The target is an HPt domain-containing protein from Pseudomonadota: MTHPVLDPRLGVECTYGDPVTWREALDLLYDLLPEYADNLSAALKAGDTVRMHSVAHGLSGASSYCGTVAVHASAKQLEALCLYENASALGEAVNTVLHNIGRLMHLRQSGLPAADGDPIY

The starting binder is a nanobody, numbered sequentially along its chain: EVQLLESGGGEVQPGGSLRLSCAASGFTFSTGFSSWYRQAPGKQREWVSTIGFSGSTDYAESVKGRFTISRDNAKNTLYLQMSSLRAEDTAVYYCAKSYNYVYSDDPSGVDYWGQGTLVTVKP

All structures and binding effects here are model predictions, so experiments might tell a different story.

## Variant 1: positions 31 and 58

We begin with T31→W and D58→Y in the binder, and the predicted verdict is detrimental. In the starting design, T31 in CDR1 rests against the target's M105, while D58 in CDR2 forms a salt bridge with the target's K45. The variant has no reliable placement on the target. Extra bulk or the lost charge could be responsible, but we can't separate the two. The starting design remains the running best.

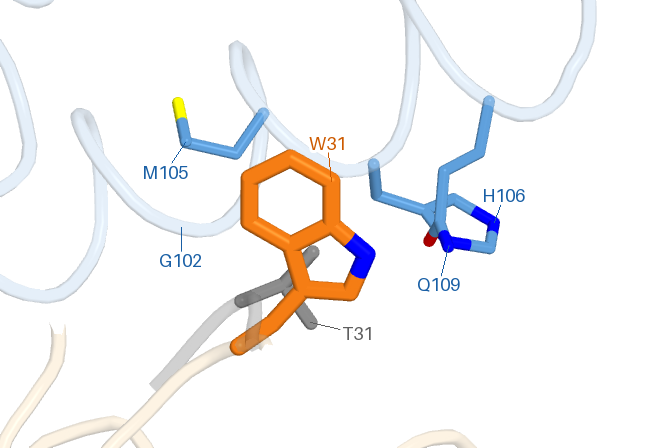
T31→W is shown near the target's M105 and Q109, with the old side chain gray, the new one orange and target residues blue. The close-ups each come from a single predicted structure, whose polar contacts are dashed; only those that persist from model to model count as bonds in the text.

## Variant 2: position 53

Relative to the running best, F53→L makes the nanobody a better predicted binder. The phenylalanine in CDR2 reaches across the target's P34, A37, I101, G102 and M105. Leucine keeps P34 and A37, along with a backbone hydrogen bond to the target's D38, and lets the rest go.

Elsewhere, the binder's S54 and D58 settle against the target's E35 and K45, respectively, while its Y101 loses a backbone hydrogen bond to the target's N95. Perhaps the smaller hydrophobic side chain lets CDR2 sit more comfortably. We carry L53 forward.

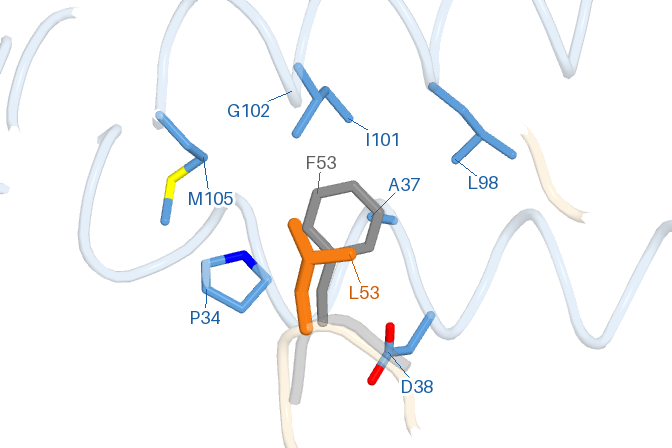
F53→L is shown among the target's P34, A37, D38, I101, G102 and M105.

## Variant 3: positions 33 and 53

The thing to know about F33→N with L53→I is that the pair greatly weakens the predicted interaction. Beforehand, the binder's F33 lies against the target's S41 and L98, and its L53 against P34 and A37. Afterward, the complex is too uncertain to read. Asparagine replaces a hydrophobic ring with a small polar group, and isoleucine moves a branch closer to the backbone. Either might spoil the fit, and we keep neither.

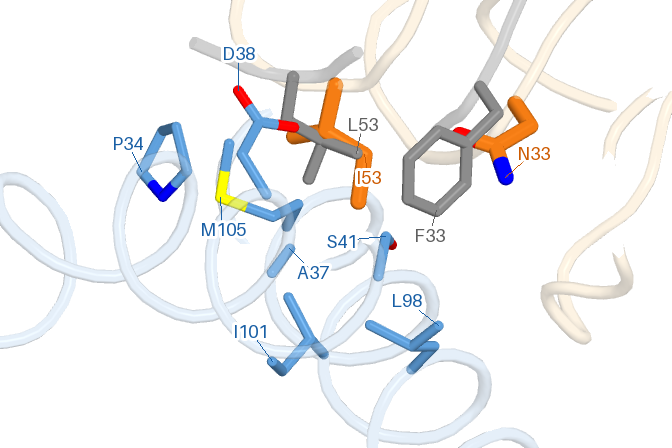
F33→N and L53→I appear with the target's P34, A37, S41 and L98.

## Variant 4: positions 28 and 30

Versus the running best, the variant with T28→L and S30→L is predicted to bind far worse. The binder's T28 contacts the target's Q109, and its S30 only grazes M105 and Q109. No dependable arrangement emerges with the leucines, so contacts can't explain the size of the loss. Small polar residues may simply suit this part of CDR1, and both originals stay.

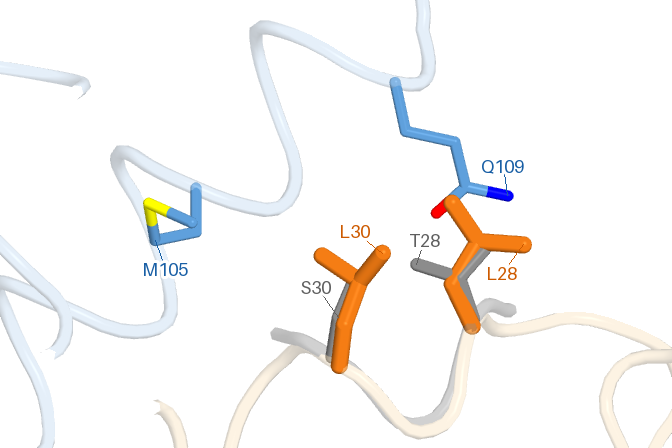
T28→L and S30→L are drawn beside the target's M105 and Q109.

## Variant 5: position 100

If we make N100→Q, the nanobody is expected to bind about equally well. Asparagine in CDR3 sits against the target's N95, whereas glutamine, the same amide on a longer arm, only brushes it. Loosening this particular contact seems to cost little. The running best keeps N100.

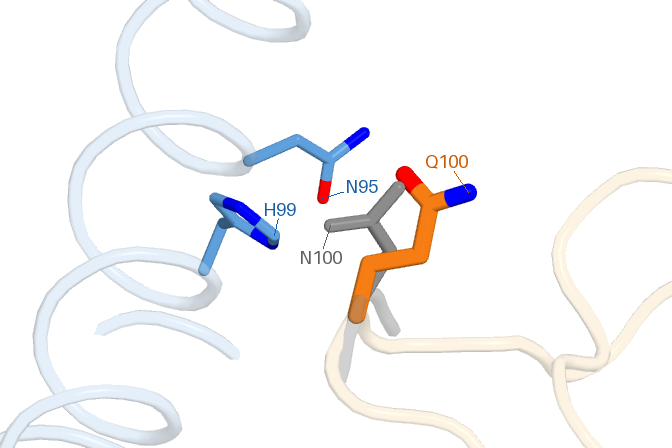
N100→Q is shown with the target's N95 and H99.

## Variant 6: position 54

For S54→V, the computed verdict is strongly detrimental. The binder's serine nestles against the target's P34 and E35 and hydrogen-bonds to its D38 through both backbone and side chain. With valine, we get no trustworthy picture of the complex. The hydroxyl is gone, but valine also adds branching beside the backbone, and crowding in a tight spot is a plausible cause. We leave this swap behind.

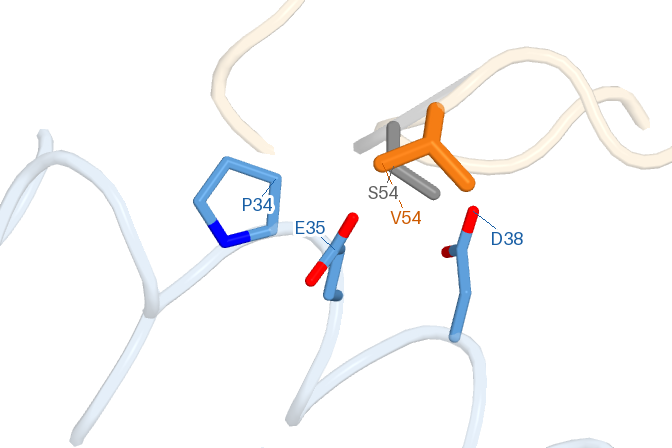
S54→V appears next to the target's P34, E35 and D38.

## Variant 7: position 56

Relative to the running best, S56→Y gives a poorer predicted binder. Serine donates a hydrogen bond to the target's D38. Tyrosine instead lies against the target's D38 and A42, and the binder's G55 gains a backbone hydrogen bond to D38. These additions apparently don't make up for a short, well-placed hydroxyl facing a carboxylate, so S56 stays.

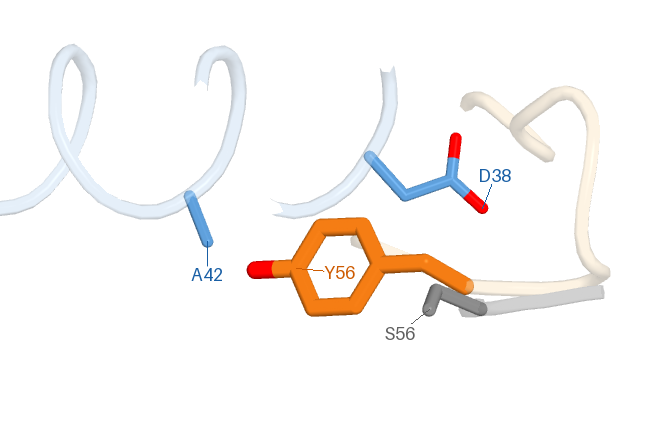
S56→Y is drawn with the target's D38 and A42.

## Variant 8: position 31

What to know about T31→G is that it sharply weakens the modelled interaction. Threonine leans on the target's M105, while glycine has no side chain to offer and makes a loop more flexible. Either effect could matter, though the variant's position on the target is too uncertain to tell. The running best is unchanged.

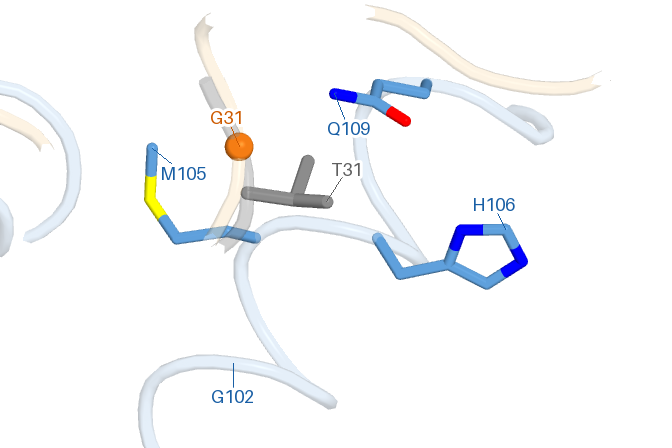
T31→G is shown near the target's G102, M105, H106 and Q109.

## Variant 9: positions 31 and 52

Versus the running best, T31→Y with G52→R binds far worse in the prediction. The binder's T31 touches the target's M105, and its G52 lies just within reach of the target's D38. Arginine might look like a natural partner for that aspartate, but no credible bound structure results. There may be too little room for one or both large side chains. Neither swap is kept.

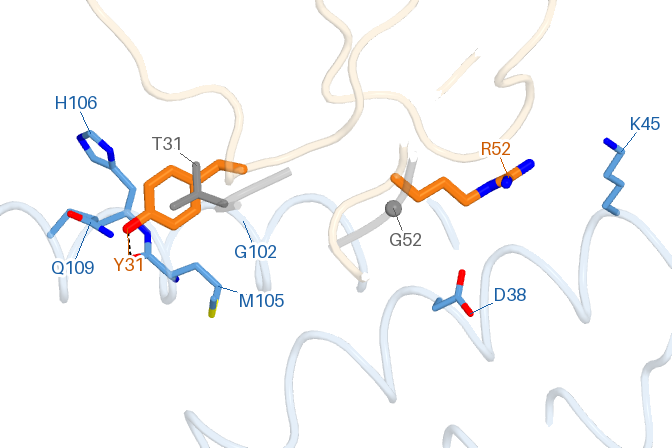
T31→Y and G52→R appear with the target's D38, K45, M105 and Q109.

## Variant 10: positions 31 and 54

If we make T31→D and S54→A together, the nanobody is predicted to bind better. Aspartate preserves the contact with the target's M105 and adds a hydrogen bond to its Q109. Alanine gives up the side-chain hydrogen bond to the target's D38 but keeps the backbone one, and fits against P34, E35 and now D38.

The binder's G55 and S56 also gain backbone hydrogen bonds to that same D38, while its N100 eases away from the target's N95. We can't credit either swap alone. Still, the hydroxyl at 54 is dispensable here, which suggests that valine's problem is its shape. Both swaps go forward.

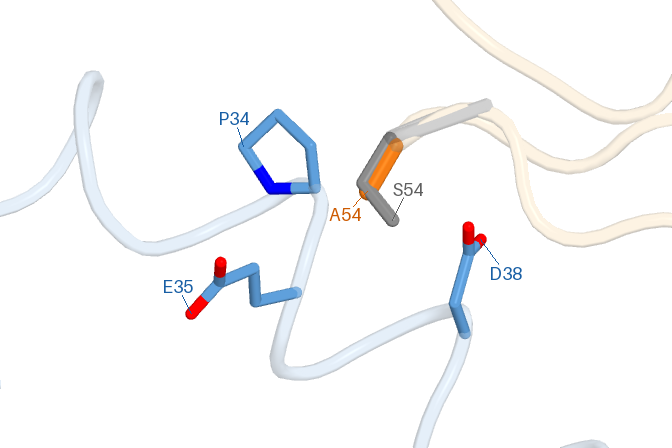
S54→A is shown beside the target's P34, E35 and D38.

## Variant 11: positions 100 and 107

Next come N100→V and P107→D, and the predicted verdict is beneficial. By now the binder's N100 only skims the target's N95 and H99, and valine restores firm contact with N95. Binder position 107 has no stable contact with the target as either proline or aspartate. Valine's fit is the visible change, but an effect of D107 on loop shape or charge remains possible. Both join the running best.

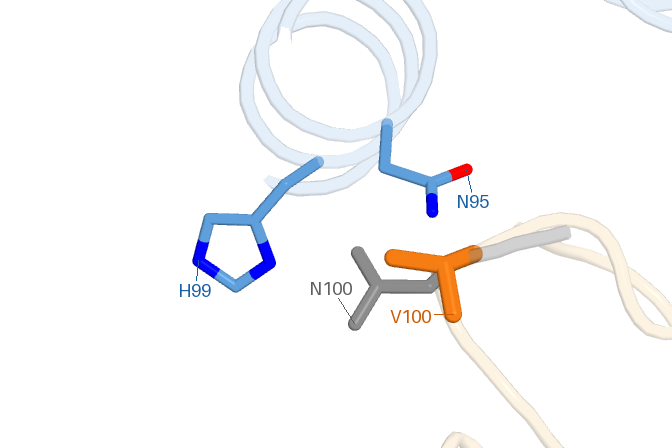
N100→V is drawn with the target's N95 and H99.

## Variant 12: position 32

Relative to the running best, G32→F makes a better binder in the model. Glycine has no lasting contact with the target, whereas phenylalanine reaches the target's G102 and H106. The binder's Y99 also picks up the target's R103.

A glycine in a helix, like the target's G102, leaves a shallow patch where a flat ring can lie, and covering it probably explains the gain. This swap comes alone, so it earns the credit, and we keep F32.

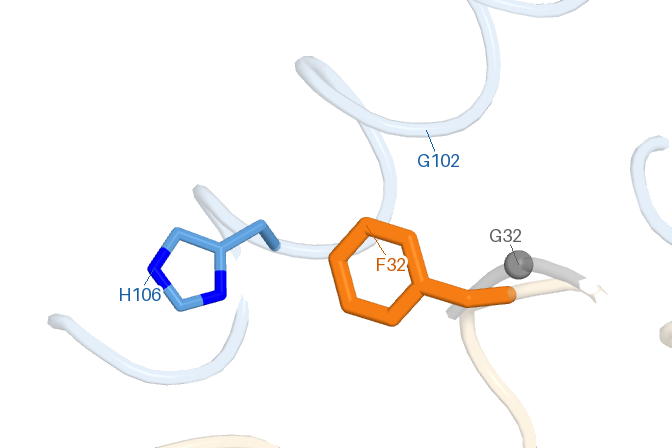
G32→F appears against the target's G102 and H106.

## Variant 13: positions 32 and 99

The point about F32→S with Y99→A is that together they weaken the predicted interaction. Serine loses the ring's hold on the target's G102 and H106. Tyrosine spans the target's H99, G102 and R103, while alanine scarcely reaches its L98 and H99. The binder's T28 also slips off the target's Q109. This fits a helix that favors aromatic cover, although each ring's share is unknown. We retain both rings.

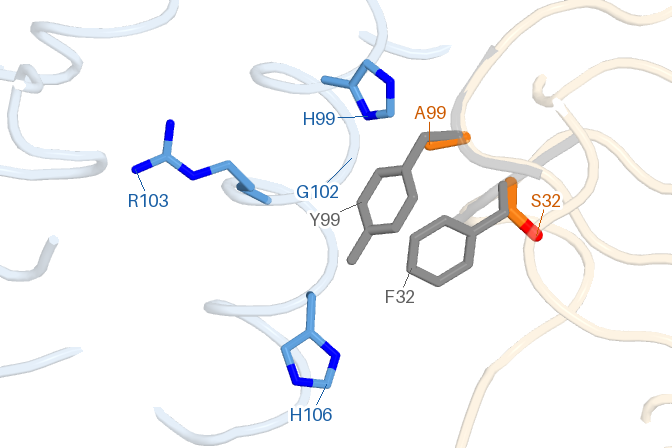
F32→S and Y99→A are shown with the target's H99, G102, R103 and H106.

## Variant 14: positions 33 and 58

Versus the running best, F33→Y with D58→W is computed to bind far worse. The binder's F33 contacts the target's A37, S41 and L98. Tyrosine still touches A37 and hydrogen-bonds to its backbone and to D38 and S41, but loses L98. Tryptophan spreads over the target's S41, A42 and K45, at the price of the salt bridge to K45.

Meanwhile, the binder's D31 and V100 gain packing against the target's Q109 and H99, respectively, and its F32 leaves the target's G102. The new contacts may not repay the lost charge pair, the lost hydrophobic fit or the cost of burying a hydroxyl. We take neither swap.

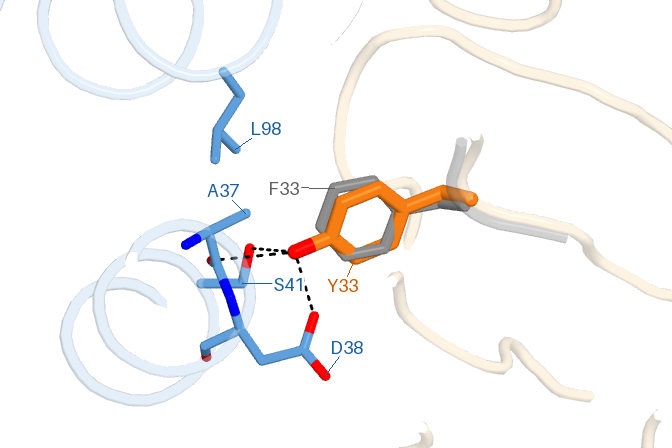
F33→Y is drawn among the target's A37, D38, S41 and L98.

## Variant 15: positions 100 and 101

If we make V100→N and Y101→Q, binding is expected to be far worse. Where valine rests on the target's N95, asparagine hydrogen-bonds to it and touches the target's L98. Where tyrosine covers the target's S41 and K45, glutamine offers just a hydrogen bond to S41. The binder's Y99 also loses the target's R103. Polar bonds seem a poor substitute for packing here, though the two swaps aren't separated. V100 and Y101 stay.

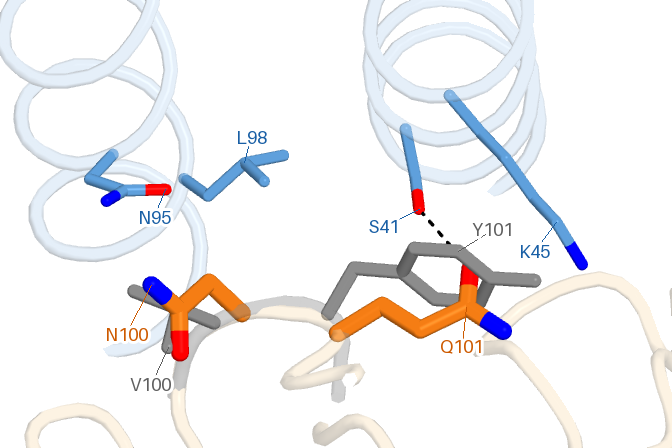
V100→N and Y101→Q appear with the target's S41, K45, N95 and L98.

## Variant 16: position 33

For F33→H, the predicted verdict is severely detrimental. Phenylalanine bridges the target's A37, S41 and L98, and with histidine the nanobody can't be placed with any certainty. Histidine is aromatic too, but smaller and more polar. Alongside the variants carrying asparagine and tyrosine here, this single swap suggests that the site favors a fully nonpolar ring. We keep F33.

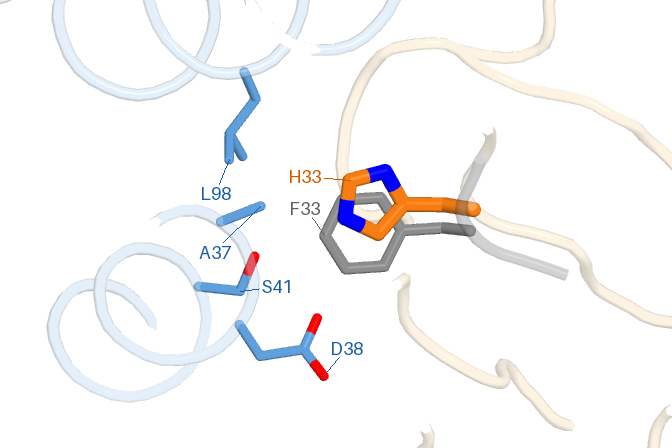
F33→H is shown with the target's A37, D38, S41 and L98.

## What this target wants

The overall best design carries T31→D, G32→F, F53→L, S54→A, N100→V and P107→D. It is predicted to bind far better than the start, and its interface is modelled with confidence.

Here is its sequence: EVQLLESGGGEVQPGGSLRLSCAASGFTFSDFFSSWYRQAPGKQREWVSTIGLAGSTDYAESVKGRFTISRDNAKNTLYLQMSSLRAEDTAVYYCAKSYVYVYSDDDSGVDYWGQGTLVTVKP

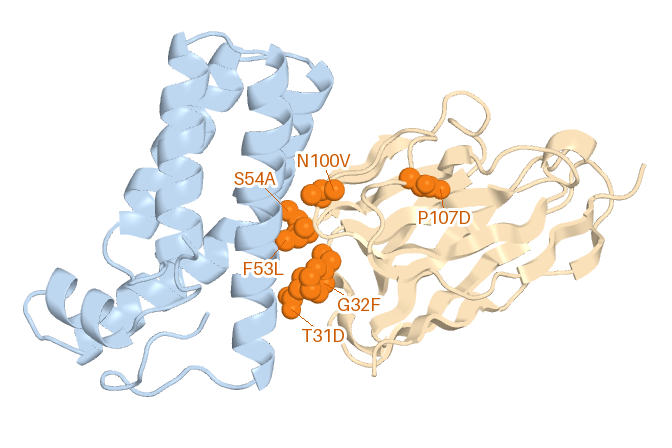
The whole final complex shows the target in pale blue and the binder in pale orange, with side chains that differ from the start as orange spheres.

Around the target's D38, the predictions favor a compact CDR2: leucine at binder position 53, a small residue such as alanine at 54, and serine at 56, with the backbone from 53 through 56 supplying hydrogen bonds. The target's K45 pairs with an aspartate at binder position 58 and is flanked by the binder's Y101 and Y103.

Along the target's helix from N95 to Q109, they favor hydrophobic and aromatic cover. The binder's F32 lies over the target's G102 and H106, its F33 links L98 to A37 and S41, its Y99 spans H99, G102 and R103, and its V100 meets N95. Modest polar side chains at binder positions 28 and 31 contact the target's Q109 and M105.

The predictions disfavor polarity at binder position 33, glycine at 31, valine at 54 and tyrosine at 56. Paired swaps also caution, less directly, against bulk at 28, 30, 31 and 52, aromatics at 58, and removing the rings at 99 and 101. What they favor overall is small side chains near the target's D38 and nonpolar rings over its L98 and G102.